The starting design is an antibody Fv, with a heavy chain (HC) and a light chain (LC), that sits against a glutaredoxin domain-containing protein from Bacillota.

Target sequence: MEKLIVFGSDKCPDCPPALEELDRKNISYEFVNITDSIPNLKRFLIIRDSNTKFEKIKNNGSVGIPCFYKDGDVFFNIEEIL

Starting design: VH: QVQLQQSGAELVKPGASVKLSCKASGYTFTSSNIYWVKQRPGQGLEWIGEIDPSDGNTNFNEKFKSKATLTVDKSSSTAYMQLSSLTSEDSAVYYCTRGGYFSYWGQGTLVTVSA VL: DIQMTQSPASLSVSVGETVTITCRASENVDFMLAWYQQKQGKSPQLLVYAASNLADGVPSRFSGSGSGTQYSLKINSLQSEDFGSYYCQHYYGPTRTFGGGTKLEIK

Modelled complex:
Amino acid sequence: MEKLIVFGSDKCPDCPPALEELDRKNISYEFVNITDSIPNLKRFLIIRDSNTKFEKIKNNGSVGIPCFYKDGDVFFNIEEIL
Amino acid sequence: QVQLQQSGAELVKPGASVKLSCKASGYTFTSSNIYWVKQRPGQGLEWIGEIDPSDGNTNFNEKFKSKATLTVDKSSSTAYMQLSSLTSEDSAVYYCTRGGYFSYWGQGTLVTVSA
Amino acid sequence: DIQMTQSPASLSVSVGETVTITCRASENVDFMLAWYQQKQGKSPQLLVYAASNLADGVPSRFSGSGSGTQYSLKINSLQSEDFGSYYCQHYYGPTRTFGGGTKLEIK
């Protein structure tokens, strides 16, 4: 079965609406709060620093959350994984 | 029961183009990227490129950037790869795969370039 | 580009033996490494992702390990159905590079 990981933060205003939509659609996921601990941040940074979809985000000075990590692929728009 | 069904073998002449198809089923087509891989006879595997079916964005191995064009048709859940200006070095089996660490593979399409 | 050096290139072993195949990356790939099995005439199939996670349906006699630039695939108690070719592959950064493959022949 496919695994969905959502990288985000409780300090990110876009994250609660995204999680609510996943819950409403009964979609299973793991939430990784990147501002909660260094290990959580490192899990995100490994993906962020190795994936070309983050190039524009990093160039714009943005963190890149919420990030939807599904089956090894990165998405930033929840509609792409619904 | 994820499936990737690829188009049949192609016999083509040097200088021509060919368009290979990869029809996906058993999952939401836009929820995973499609990757393409080349395998020449008796040789290893080479990643060609990838396409995000949700928005059509592509990323290529630099070696294949001018050789391959990737597209999708969301209404038929089908990914396509067009190979242009074919030479004997393009004779190979071409696979489509799904997911960032290639979780599912099509059966492959043999392309033979022969004068 | 990150080069993947895979060894051995071929190996002839008996059923019941334990096999280790190694893969060295020219630079750190940070656990972003997969292993595939390709039986003769068939498509490759995923065995391991993220260096050590078994794909669904893969027997527990397979295991992956390693970190940084050094990774291994181990097959305990080899079975006759395990013959074929094995490939490592990184997916770190913008590219994906496969190792040269290991042909596993059963005596």

Numbering is sequential along each chain. Binder residues carry HC or LC, and unprefixed residues belong to the target. Every structure here is a model, and every verdict on binding comes from computation rather than measurement.

CDR-H3 meets the target's turn at D71, G72 and D73. HC G100 hydrogen-bonds to D71 and D73, HC Y101 and HC S103 bond to D71, and HC R98 forms salt bridges with E2 and D71. From CDR-H1, HC N33 and HC Y35 also bond to D73. In CDR-H2, HC D52 pairs with K53 and HC S54 bonds to E80. LC D30 and LC M32 rest against the helical residues I46 and I47, while LC D56 reaches the backbone of M1.

What happens with HC G99->R/G100->A in CDR-H3? The trial scores far below the starting design, and the model cannot place the complex reliably. HC G99 only grazes D71 and D73, but HC G100 bonds to both through its backbone. Side chains may crowd this close approach, though the trial cannot separate the two mutations.

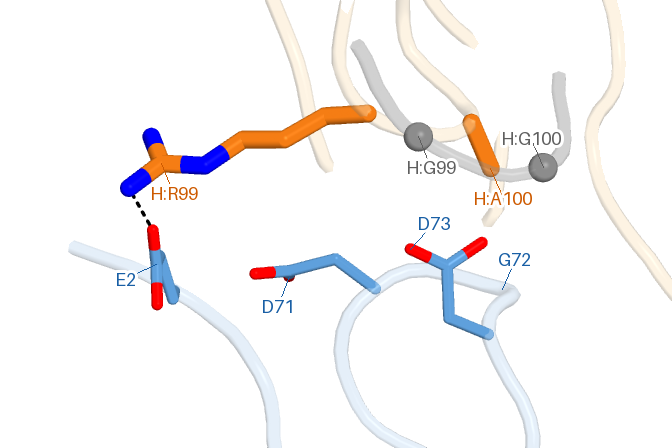
HC G99->R/G100->A near target E2, D71, G72 and D73, with old side chains in gray, new ones in orange and target residues in blue. Each close-up shows one of several predicted models, with close polar atoms joined by dashes; some don't hold up in repeat predictions, and the text doesn't count them.

How does the charge reversal LC D56->R fare in CDR-L2? Predicted binding is essentially unchanged. The aspartate's hydrogen bond to the M1 backbone gives way to arginine lying against M1, and HC Y101 loses its bond to D71. This position seems to accept either charge. The starting design remains the incumbent, the best so far.

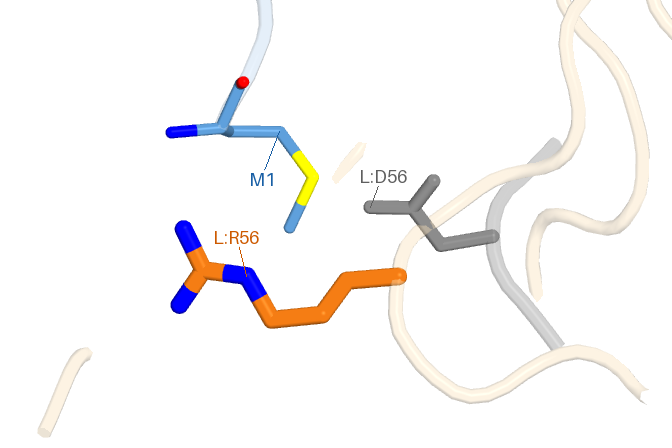
LC D56->R beside target M1.

What about a smaller ring in CDR-H3, HC Y101->H? It ranks better and becomes the incumbent. Tyrosine bonds to D71 and leans on D71 and G72; histidine keeps the G72 contact and bonds to E2. Elsewhere, LC Y49 settles against E2 and HC T28 against L82, while HC R98 loses its salt bridge to E2. The compact polar ring may fit better between these acidic residues.

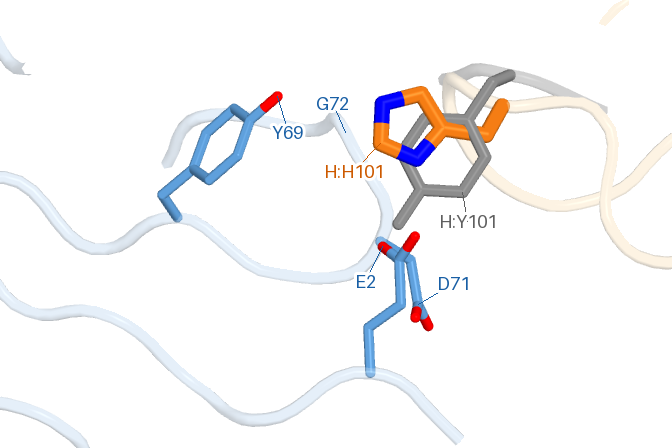
HC Y101->H among target E2, Y69, D71 and G72.

Where does HC N33->D/S103->L lead? The pair scores far below the incumbent, with no dependable binding arrangement. HC N33 touches D73 and bonds to it through its backbone, whereas HC S103 has no consistent partner in this incumbent. The trial brings both a negative charge and a hydrophobic group toward an acidic surface, and the loss cannot be assigned to either.

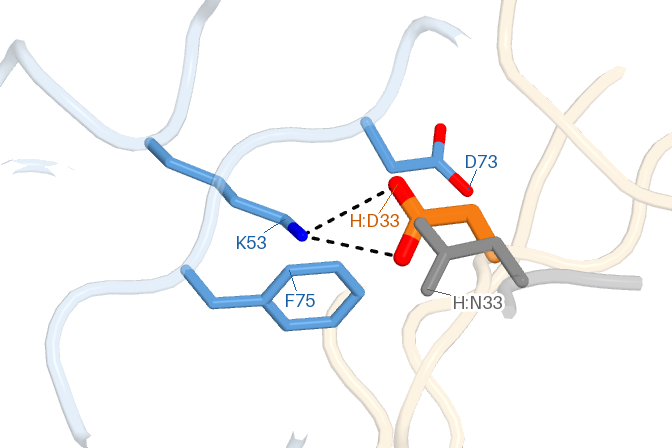
HC N33->D near target K53, D73 and F75.

And HC G99->R by itself? It ranks far worse than the incumbent, and the placement is again uncertain. So this mutation is enough to do harm without the alanine. Arginine might seem a natural partner for D71 and D73, which the glycine brushes, but the loop probably needs glycine's small size or backbone freedom.

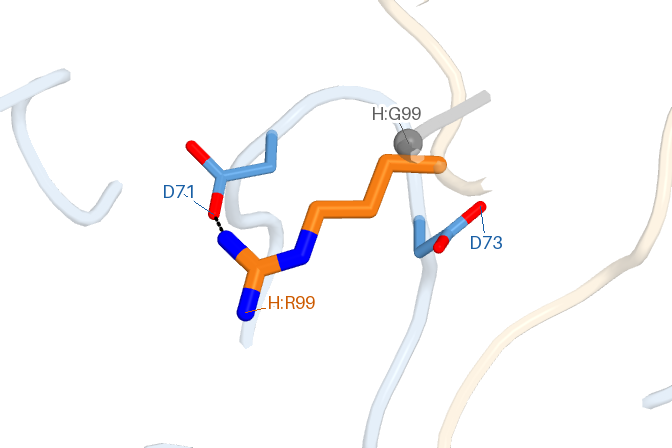
HC G99->R near target D71 and D73.

What does the framework mutation LC Y49->H do? It is expected to hurt, and the model no longer settles on a trustworthy complex. The tyrosine lies against E2. Its larger ring may support that contact or the neighbouring CDR-H3 loop, but there are no reliable new contacts to check this against.

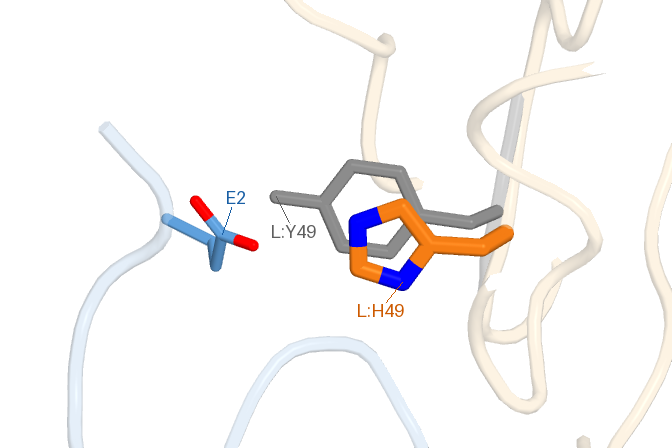
LC Y49->H beside target E2.

How does HC S31->V/S54->N/H101->K, spanning the heavy-chain loops, compare? Predicted binding is sharply reduced, and the docking is unresolved. In the incumbent, HC S31 skims K70, F75, E80 and I81, HC S54 touches E80, and HC H101 bonds to E2. Losing the histidine is a plausible cause, but either of the other mutations could contribute.

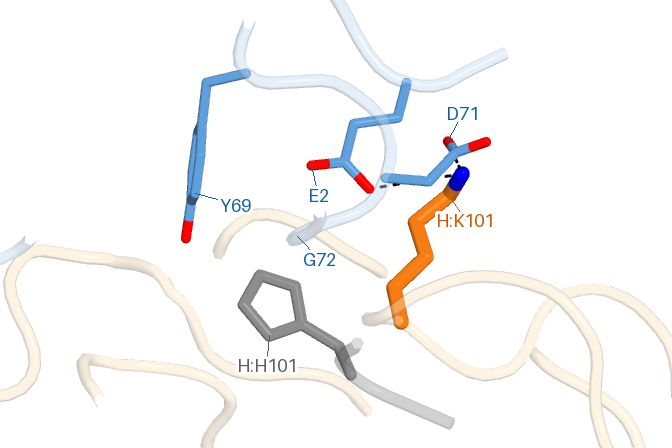
HC H101->K among target E2, Y69, D71 and G72.

What comes of isoleucines in CDR-H2 and CDR-L3, HC S54->I/LC G93->I? The modelled interaction gets weaker. HC I54 adds F75 to the serine's contact with E80, and LC I93 presses on S50, where glycine only skirts D49 and S50. HC H101 gains contact with D71, and HC T28 leaves L82. These contacts do not explain the decline; added touching need not mean a better fit.

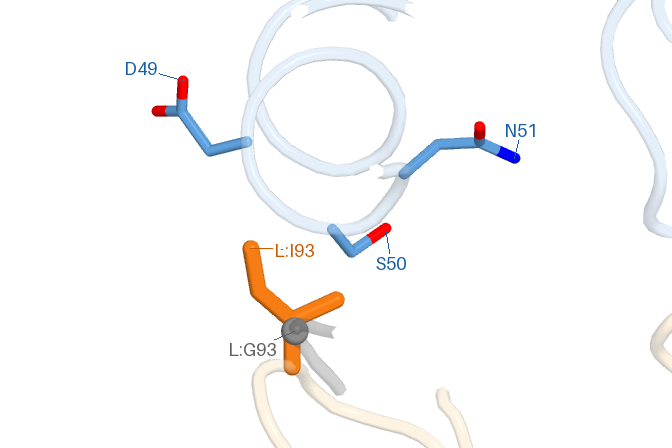
LC G93->I beside target D49, S50 and N51.

Do the larger aromatics of HC N59->F/Y104->W change anything? The trial scores level with the incumbent, which stays. In CDR-H2, phenylalanine rests on T52, which asparagine hardly reaches. In CDR-H3, tryptophan finds no lasting partner, where tyrosine grazes M1. HC T28 also leaves L82, so small gains and losses may cancel.

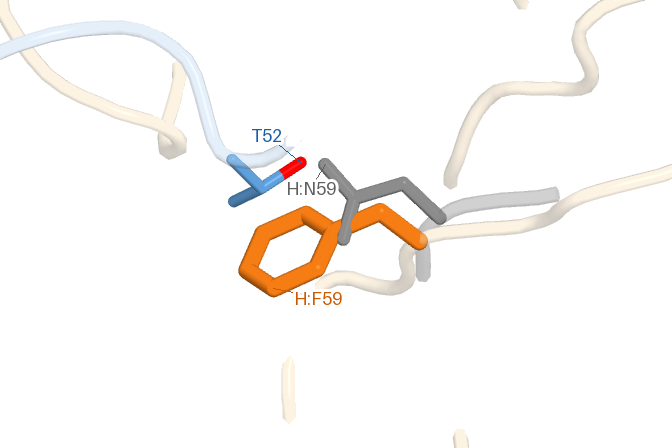
HC N59->F beside target T52.

What follows from HC S54->M/LC D30->F/P94->G? Predicted binding is improved, and all three are carried forward. HC M54 keeps the contact with E80, and LC F30 keeps the one with I46. LC G94 stays marginal, near D49 and S50 instead of S50 and T52. HC H101 gains D71 as HC T28 loses L82. Phenylalanine is a more natural neighbour for isoleucine than a charged aspartate is, though no mutation here is tested alone.

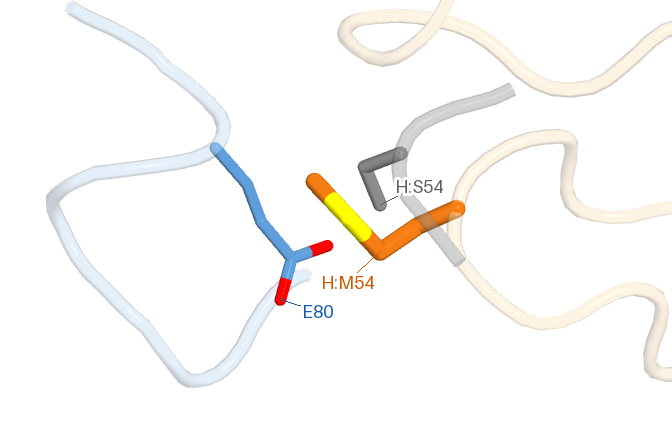
HC S54->M beside target E80.

How does the new incumbent respond to HC N59->Y/H101->L? The variant ranks worse, and the binder shifts on the target. Leucine preserves histidine's contacts with E2, D71 and G72 and its backbone bond to D71, but cannot make the side-chain bond to E2. HC Y59 meets K53, where asparagine grazes T52. HC E50 gains a salt bridge to K53 but approaches the similarly charged D73, and HC N33 loses its hold on D73. The lost hydrogen bonds may matter, although either mutation could drive the shift.

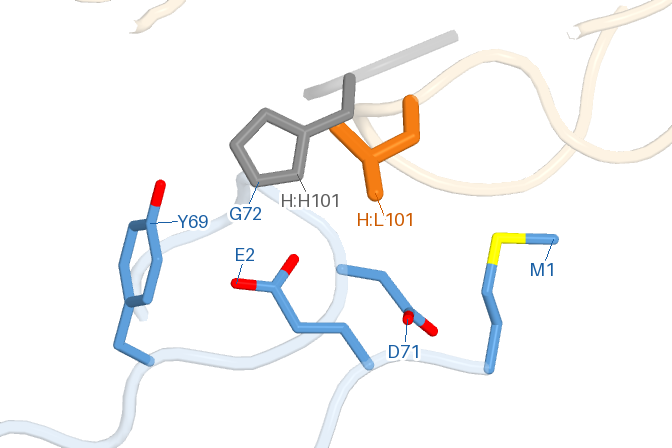
HC H101->L among target M1, E2, Y69, D71 and G72.

What does HC N33->D do alone? It scores above the incumbent and replaces it. Aspartate keeps asparagine's backbone bond and contact with D73 and adds a salt bridge to K53, which apparently outweighs having two negative charges close together. This casts suspicion on HC S103->L in the earlier pairing, though the surrounding design has changed since then.

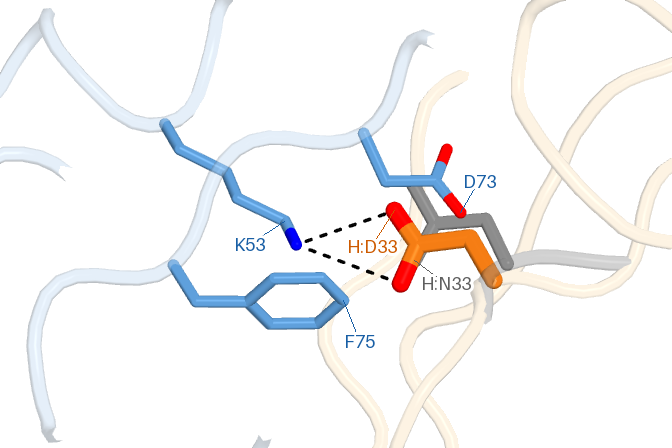
HC N33->D near target K53, D73 and F75.

What is the effect of HC D52->Y/N57->G in CDR-H2? The modelled interaction gets stronger, and both mutations are kept. HC D52 forms a salt bridge with K53 but sits near the negative E80. Tyrosine still lies along K53, bonds to T52 and removes that likely repulsion. With HC D33 available to pair with K53, another acid may be unnecessary. HC G57 gives up a faint K53 contact, and its share of the gain is unknown.

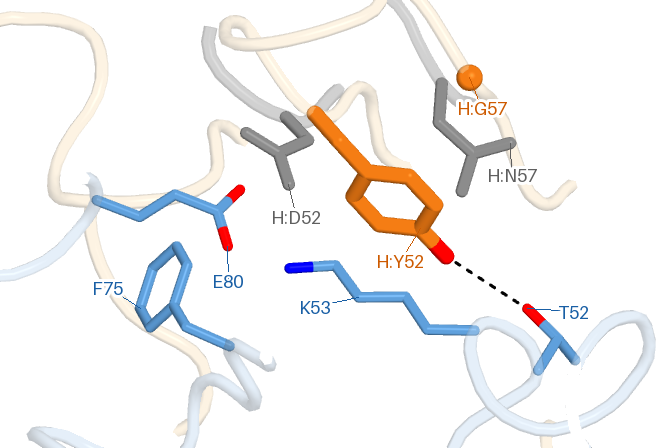
HC D52->Y/N57->G near target T52, K53, F75 and E80.

Does HC P53->F/LC Y91->D, in CDR-H2 and CDR-L3, make a difference? The pair is expected to help and joins the incumbent. Neither proline nor phenylalanine engages the target consistently at HC 53, and LC D91 only brushes S50, where tyrosine brushes S50 and Y69. The visible gain is in CDR-H1, where HC F29 now nestles against K70, F75 and I81. The effect therefore looks indirect, perhaps through a change in loop shape.

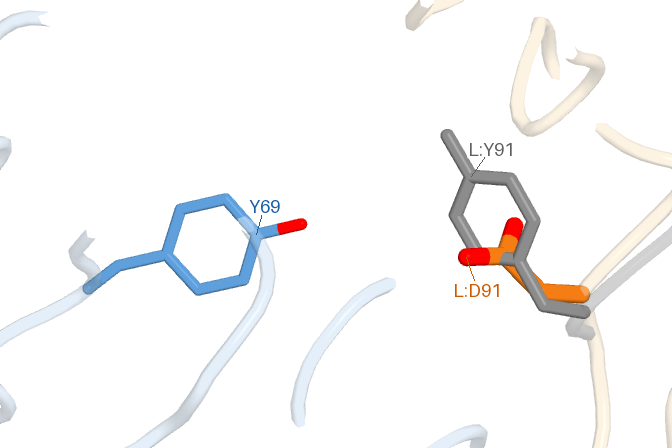
LC Y91->D near target Y69.

What if that ring gains a hydroxyl, HC F29->Y? Predicted binding stays about the same, so phenylalanine remains. Tyrosine keeps K70 but loses F75 and I81, and HC S103 loses its bond to D71. The contacts do not explain why these losses cost so little.

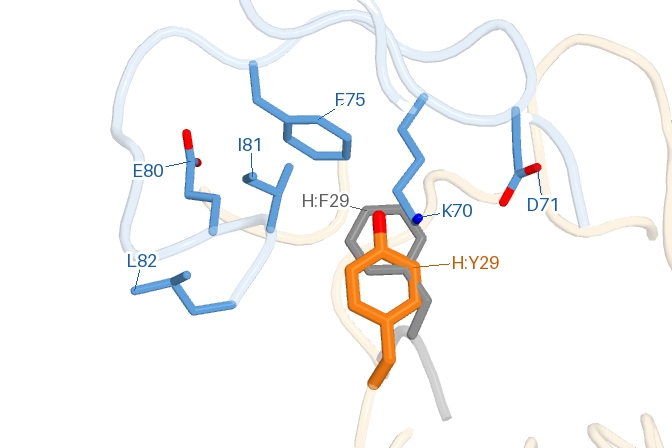
HC F29->Y among target K70, D71, F75, E80, I81 and L82.

How does replacing aromatics through HC Y35->L/LC F30->L/Y92->G turn out? It scores far below the incumbent, and no convincing complex emerges. HC Y35 supplies a hydrogen bond to D73 that leucine cannot, while LC F30 and LC Y92 both cover I46. Disturbing both patches probably removes too much support, but the individual costs are unknown.

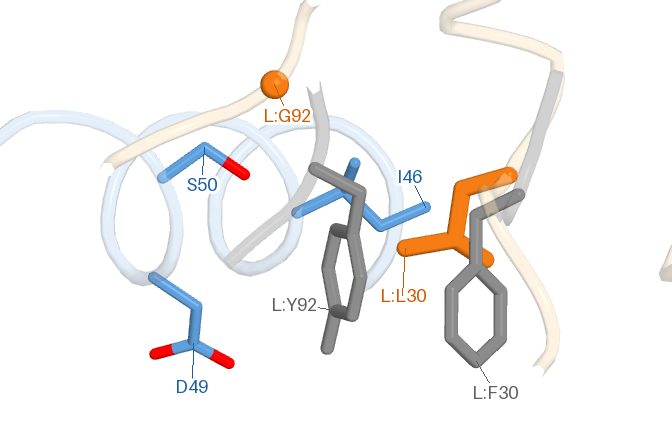
LC F30->L/Y92->G near target I46, D49 and S50, with the variant laid onto the earlier design's pose.

And a positive charge in CDR-H3, HC S103->R? It ranks alongside the incumbent and is not adopted. Serine's hydrogen bond to D71 is exchanged for salt bridges with E2 and D71. The cost of stripping water from these charges and restraining a long side chain may offset their attraction.

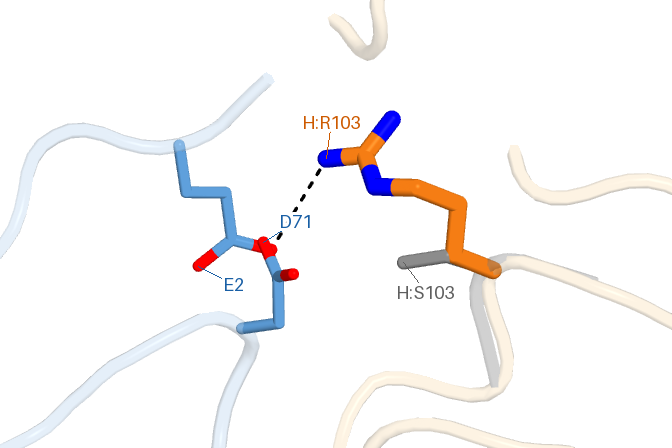
HC S103->R near target E2 and D71.

The best design overall carries HC N33->D/D52->Y/P53->F/S54->M/N57->G/Y101->H and LC D30->F/Y91->D/P94->G. It ranks far better than the start, and its interface is predicted with confidence.

Final design: VH: QVQLQQSGAELVKPGASVKLSCKASGYTFTSSDIYWVKQRPGQGLEWIGEIYFMDGGTNFNEKFKSKATLTVDKSSSTAYMQLSSLTSEDSAVYYCTRGGHFSYWGQGTLVTVSA VL: DIQMTQSPASLSVSVGETVTITCRASENVFFMLAWYQQKQGKSPQLLVYAASNLADGVPSRFSGSGSGTQYSLKINSLQSEDFGSYYCQHDYGGTRTFGGGTKLEIK

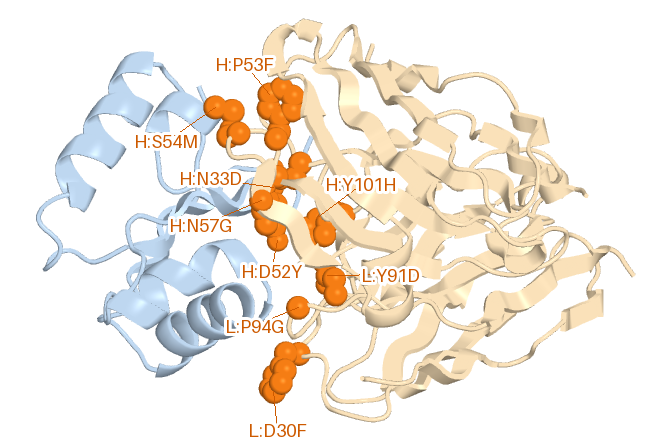
The whole final complex, with the target in pale blue, the binder in pale orange and side chains that differ from the start as orange spheres.

What, then, does this target want? Around E2 and the D71 to D73 turn, the predictions favor a close fit with hydrogen bonds. That means glycine at HC 99, the backbone of HC G100 against D71 and D73, histidine at HC 101 reaching E2 and Y69, and tyrosines at HC 35 for D73 and LC 49 for E2. Serine and arginine serve about equally at HC 103.

At K53, the predictions favor an acid at HC 33, with HC Y52 lying alongside and bonding to T52. The better-ranked designs also put aromatics on hydrophobic patches, LC F30 and LC Y92 on I46 and HC F29 by F75 and I81. They place HC M54 against E80 and keep LC G93, whose backbone bonds to S50. Support for several of these choices comes only from grouped mutations.

The clearest things to avoid are arginine at HC 99 and histidine at LC 49. With less certainty, the predictions also argue against replacing HC H101 with lysine or leucine, putting leucine at HC 103, or stripping the aromatics from I46 and D73 together. An acidic surface does not automatically reward positive charge: none of the trials that add arginine or lysine improves predicted binding.